The starting design was a 67-residue minibinder that laid two helices against its target, a bacterial polymerase nucleotidyl transferase domain-containing protein.

Target sequence: MALGLSEKEQLVLRKFRIAIEEALGRALVEVRLFGSKARGDAREDSDIDVLIIADGDWHMCDVVYSIVTDILLEEGVCISPKVINKRDYDHLHKIRTPFIKNVTREGIVI

Starting design: MTEKKRLVLRLADKDARSILDAKGLNEFELRMKVGHARDHLIIAAKAGGFTDEEIEELVKKQEAKFN

The predicted pose of the binder on its target:
Amino acid sequence: MALGLSEKEQLVLRKFRIAIEEALGRALVEVRLFGSKARGDAREDSDIDVLIIADGDWHMCDVVYSIVTDILLEEGVCISPKVINKRDYDHLHKIRTPFIKNVTREGIVI
Amino acid sequence: MTEKKRLVLRLADKDARSILDAKGLNEFELRMKVGHARDHLIIAAKAGGFTDEEIEELVKKQEAKFN
């Protein structure tokens, strides 16, 4: 399903999703596309905004950044990751921050 | 300058712009954005072939934009 992503961006996002699953395994809770690409109002130079919720330690952020860096350097596609521990996500969800409200409204689980 | 280094510099500029353009963020959300940008820049710059000294300067430059 196209959501304002080009064919290249869709392919790259699939590659990203697979790499995240392989790297995080059982720690991975959810990956969600959000922002302008999810809304369908992205400009041509907009990033692909993704939320990664995982039940892991501080090393998981470095793993995610390494994956998006490899994609940037290999494909020229900029994925902008937001990595949140499941515990922190549940807290932000409970207090209904503007970020969580936007992601819940517009975000797409991938 | 190599193409990989150019991509890293472009990433740094995009993340900085994202932070400067952000509106309505509470203090926690802003700290998260700044921290993510810093950590991502360090990892990307290492992969792009920047030296540790160059990375330190890139981080300083990026963070100076936020005061």

On the binder's first helix, K4, L7 and L11 covered the target's helical L72 and L73, while K14 formed a salt bridge with target D47. On its second helix, F28 and E29 met target L92 and T97, K33 lay near target K82, and H36, D39, H40 and I43 gathered around target Y65. All structures and binding effects described here were computed, not measured.

## Mutant 1: position 33

All told, the mutant with K to F at position 33 was predicted to bind far more strongly than the start. The lysine had faced a like charge in target K82, whereas phenylalanine packed against target K82, I84 and F99, probably replacing repulsion with hydrophobic burial. Hydrogen bonds also appeared from binder D15 to target S80 and from binder S18 to target D49 and K82. This became the baseline.

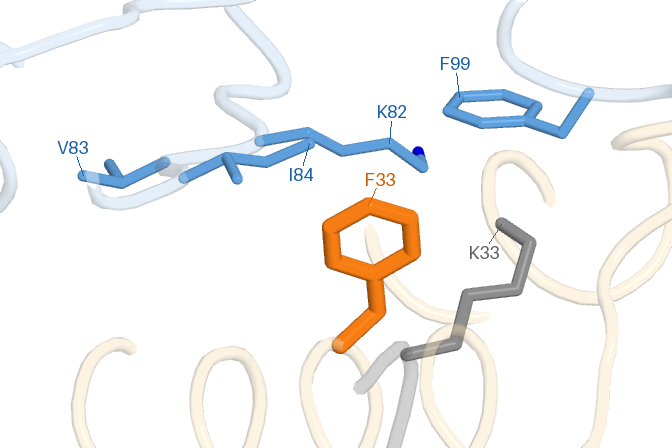
K to F at position 33, with the old side chain gray, the new one orange, and target K82, V83, I84 and F99 blue. Throughout, dashed lines are the polar contacts of just the one model drawn; some don't hold up in repeat predictions, and the text doesn't count them.

## Mutant 2: position 39

D to E at position 39 left predicted binding essentially unchanged. Both acids rested against target Y65, and the longer one approached the negative charge of target D62 at no evident cost. The baseline stayed.

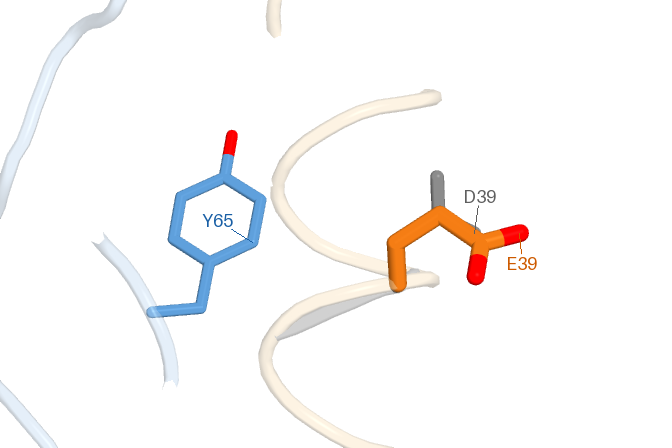
D to E at position 39, beside target Y65.

## Mutant 3: position 32

The computed effect of M to F at position 32, judged against the baseline, was a reduction in binding. Either side chain reached target I84, but binder F33 lost that residue and binder F28 lost target D88. The rigid ring may have crowded its neighbours, outweighing a new hydrogen bond from the binder's H36 backbone to target Y65. Methionine was kept.

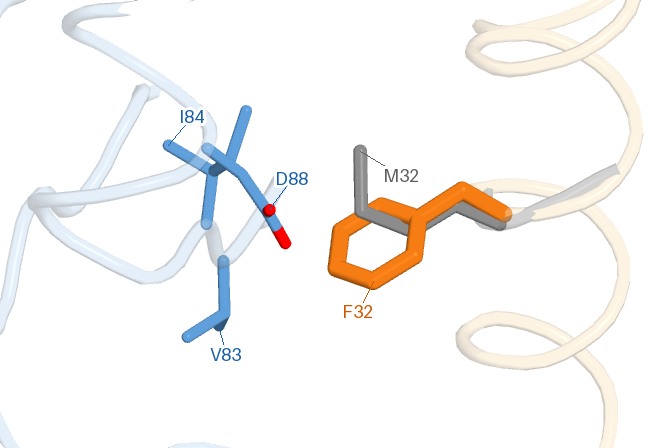
M to F at position 32, with target V83, I84 and D88.

## Mutant 4: position 33

The bottom line on F to D at position 33 was far poorer predicted binding. Aspartate formed a salt bridge with target K82 but gave up the ring's packing, and the hydrogen bonds from binder D15 and S18 disappeared. Covering this patch seemed to matter more than pairing its charge, and phenylalanine stayed.

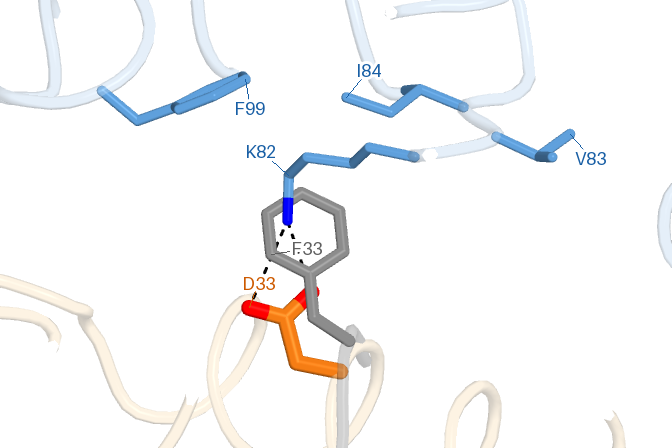
F to D at position 33, with target K82, I84 and F99.

## Mutant 5: positions 10 and 11

Overall, the mutant with R to N at position 10 and L to Y at position 11 was predicted to bind about like the baseline. Asparagine only grazed target C78, while tyrosine reached it and retained target L72. That packing may have offset losses elsewhere, including binder K14's salt bridge. Neither substitution was kept.

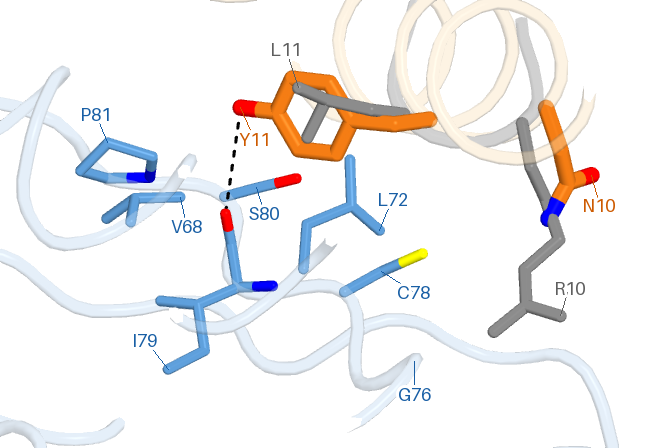
R to N at position 10 and L to Y at position 11, with target L72 and C78.

## Mutant 6: positions 11 and 40

Together, L to Q at position 11 and H to V at position 40 strengthened predicted binding. Glutamine held target L72, added target C78 and hydrogen-bonded to the backbone of target I79, which a leucine side chain cannot do. The smaller valine retained target Y65 and P81 but lost V68. Neither substitution could be credited alone, and both entered the baseline.

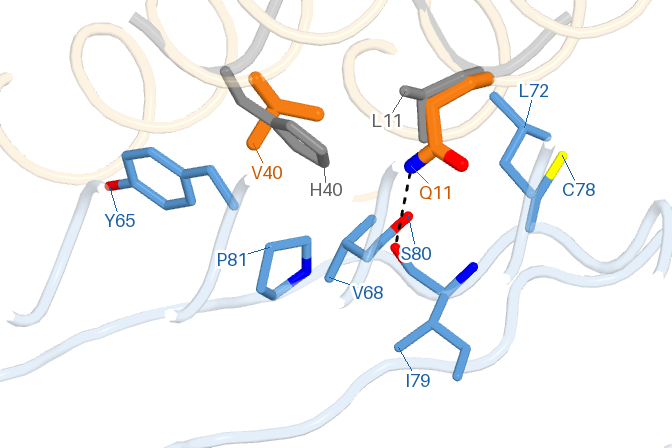
L to Q at position 11 and H to V at position 40, with target Y65, L72, I79 and P81.

## Mutant 7: position 29

Against the new baseline, the modelled effect of E to R at position 29 was a large reduction in binding. Glutamate had nestled among target L92, T97 and F99, hydrogen-bonding to T97; arginine kept only L92. The longer, positive side chain apparently fitted this niche poorly, and was dropped.

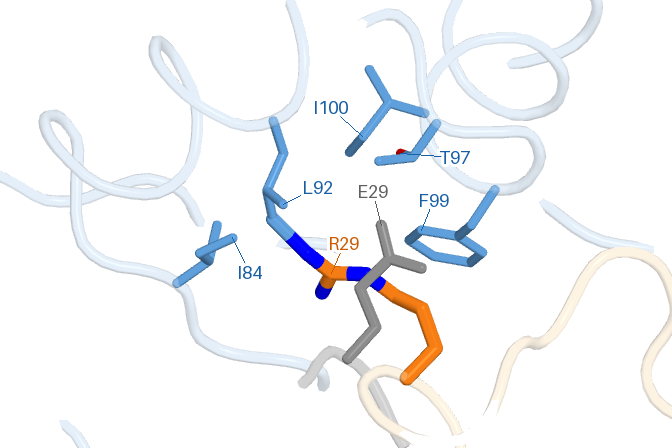
E to R at position 29, with target L92, T97 and F99.

## Mutant 8: positions 28 and 29

The upshot of F to A at position 28 with E to P at position 29 was far poorer predicted binding. No reliable bound arrangement emerged. The original pair had covered target D88, L92, T97 and F99, so this end of the second helix may have lost its anchor. The baseline stood.

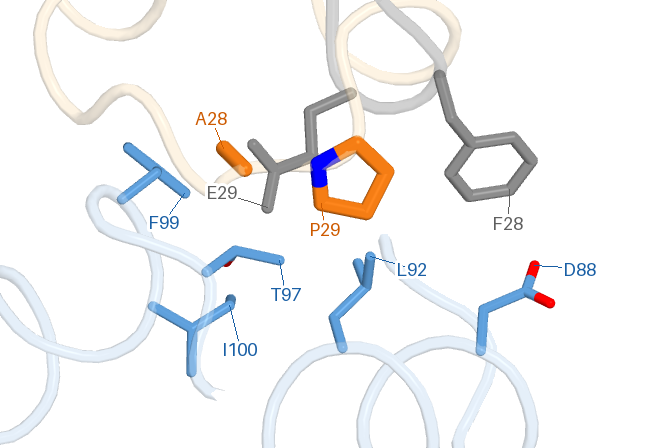
F to A at position 28 and E to P at position 29, overlaid on the earlier design's pose, with target D88, L92 and T97.

## Mutant 9: position 36

All told, the mutant with H to Q at position 36 was expected to bind more strongly. Glutamine preserved histidine's packing with target Y65 and V83 and its hydrogen bond to the V83 backbone, while leaving target K82. A flexible amide may have suited that strand better, though no new contact explained the gain. This became the baseline.

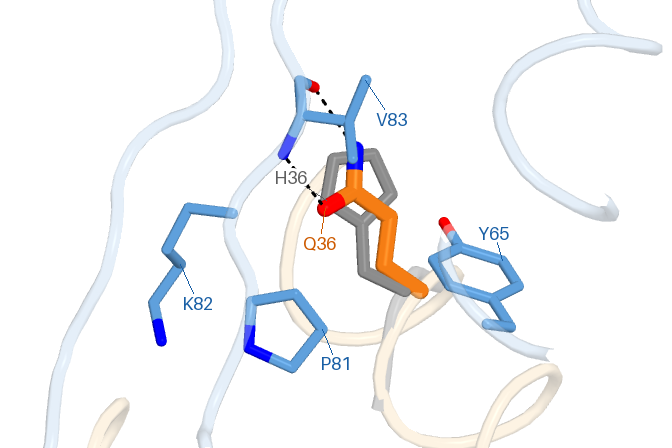
H to Q at position 36, with target Y65, K82 and V83.

## Mutant 10: position 11

Q to S at position 11 left modelled binding about the same. Serine still touched target L72 but lost target C78 and the hydrogen bond to target I79, suggesting that this bond was dispensable. Glutamine was retained.

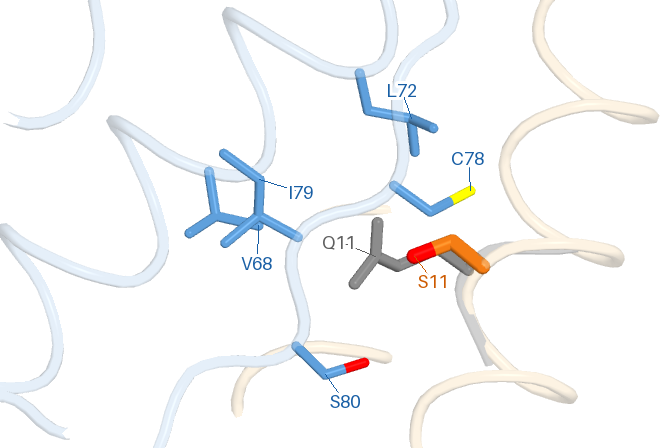
Q to S at position 11, with target L72, C78 and I79.

## Mutant 11: position 39

Judged against the baseline, the predicted effect of D to G at position 39 was neutral. Glycine surrendered most of the contact with target Y65 but removed a like charge near target D62, and the two effects may have cancelled. Aspartate stayed.

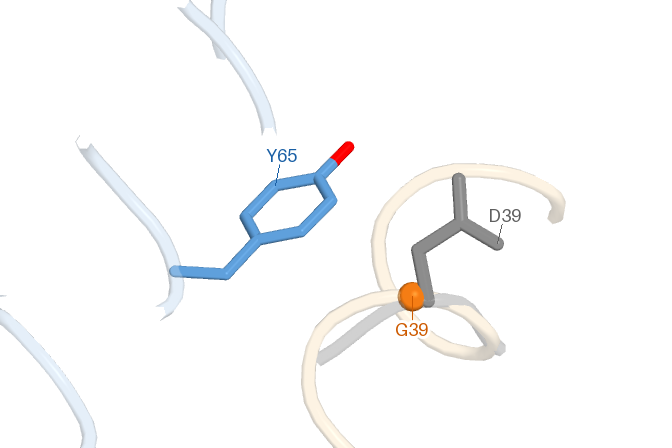
D to G at position 39, beside target Y65.

## Mutant 12: position 22

The bottom line on A to L at position 22 was that computed binding was unaffected. Both residues leaned on target F99 from the binder's loop, and leucine found no further partner, while binder G24 lost its backbone hydrogen bond to F99. Alanine was kept.

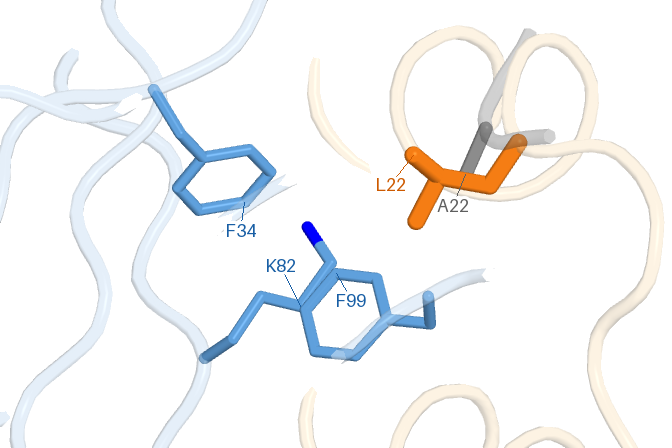
A to L at position 22, with target F34, K82 and F99.

## Mutant 13: position 24

On balance, the mutant with G to Y at position 24 was predicted to bind no differently. This loop residue exchanged its backbone hydrogen bond with target F99 for packing against target P98, apparently an even trade. The baseline was unchanged.

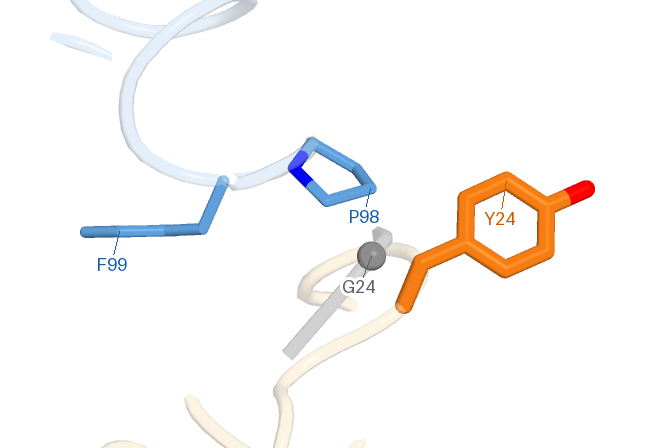
G to Y at position 24, with target P98 and F99.

## Mutant 14: position 8

V to F at position 8 greatly weakened predicted binding. Valine had only brushed target L72 and L73, and phenylalanine brushed L72 alone. Binder L7 lost target G76 and binder V40 lost target P81, but these small changes did not explain so large a drop. Valine stayed.

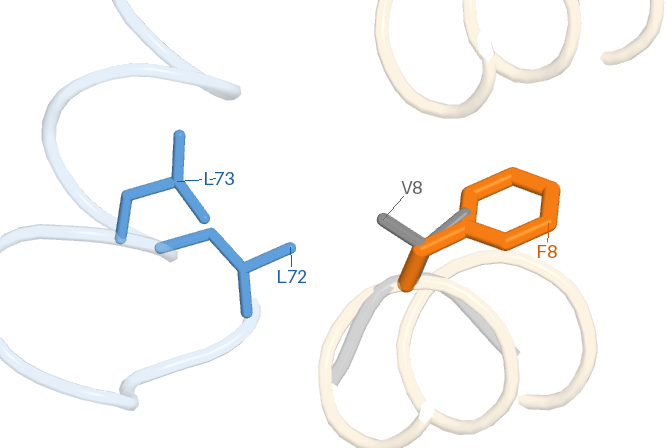
V to F at position 8, with target L72 and L73.

## Mutant 15: positions 11 and 24

The computed effect of Q to R at position 11 with G to I at position 24 was a reduction in binding. Arginine reproduced glutamine's contacts, and isoleucine traded glycine's backbone hydrogen bond for packing against target P98, F99 and N102. Binder R10, S18 and V40 lost contacts, so the pair may have shifted the fit. Neither was carried forward.

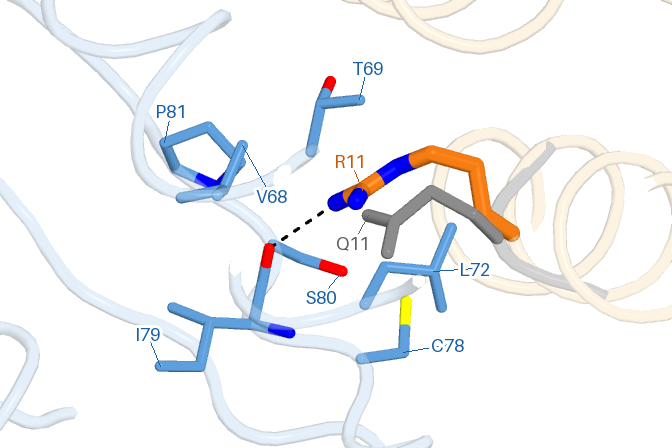
Q to R at position 11, with target L72, C78 and I79.

## Mutant 16: position 18

The upshot of S to I at position 18 was poorer predicted binding. Serine had hydrogen-bonded to target D49 and K82 and, through its backbone, to target D47. Isoleucine packed against target F34 and K82 instead, probably poor compensation at so charged a site. Serine was retained.

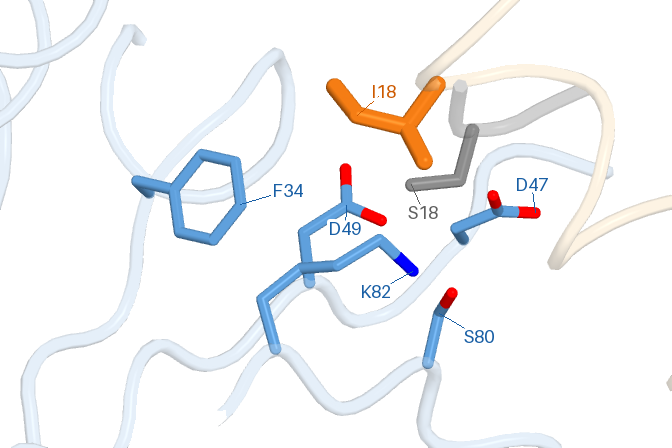
S to I at position 18, with target F34, D47, D49 and K82.

## Mutant 17: position 23

All told, the mutant with K to W at position 23 was predicted to bind far more weakly. The loop lysine had only skimmed target F99 and N102, and the mutant could not be placed with confidence, so contacts offered no explanation. The baseline stood.

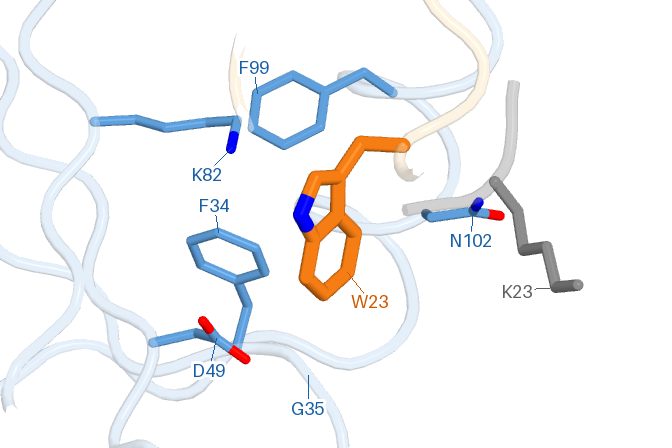
K to W at position 23, with target F34, F99 and N102.

## Mutant 18: positions 23 and 36

K to Y at position 23 with Q to M at position 36 sharply weakened modelled binding, leaving no dependable complex. Methionine's side chain could not replace glutamine's hydrogen bonding to target V83, and an aromatic at binder position 23 may again have been unwelcome, but the effects could not be separated. Both were dropped.

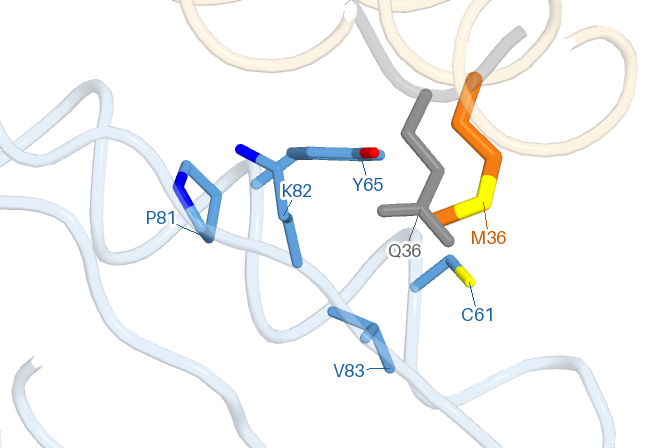
Q to M at position 36, with target Y65, P81 and V83.

## Mutant 19: position 33

Against the baseline, the predicted effect of F to Y at position 33 was neutral. Tyrosine kept target K82 and F99 but lost I84, and binder E29 let go of target T97. An aromatic ring seemed to be the main requirement here. Phenylalanine stayed.

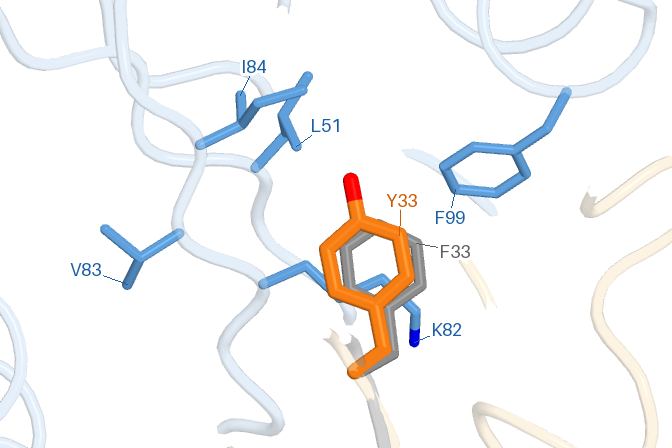
F to Y at position 33, with target K82, I84 and F99.

## The resulting design

The best design was mutant 9, which combined L to Q at position 11, K to F at position 33, H to Q at position 36 and H to V at position 40. It was predicted to bind far more strongly than the start, with a confidently modelled interface.

Final design: MTEKKRLVLRQADKDARSILDAKGLNEFELRMFVGQARDVLIIAAKAGGFTDEEIEELVKKQEAKFN

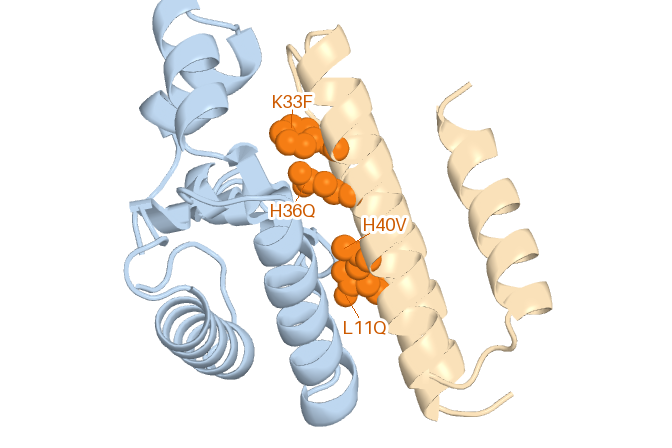
The final complex, with the target pale blue, the binder pale orange and side chains that differ from the start as orange spheres.

Against this target, the predictions most clearly favoured an aromatic ring over either charge at binder position 33, covering target K82 and F99. They also favoured glutamine at position 36 against the target's V83 backbone, serine at 18 beside target D49 and K82, and glutamate at 29 by target T97, flanked by binder F28 and a flexible M32. Glutamine at 11 and valine at 40 were favoured as a pair, though serine served about as well at 11.

Binder positions 22, 24 and 39 tolerated the single substitutions tried. The predictions argued against aromatic bulk at positions 8, 23 and 32, a branched hydrophobic residue at 18 and arginine at 29. Even positions with little target contact, such as 8 and 23, were not free to change.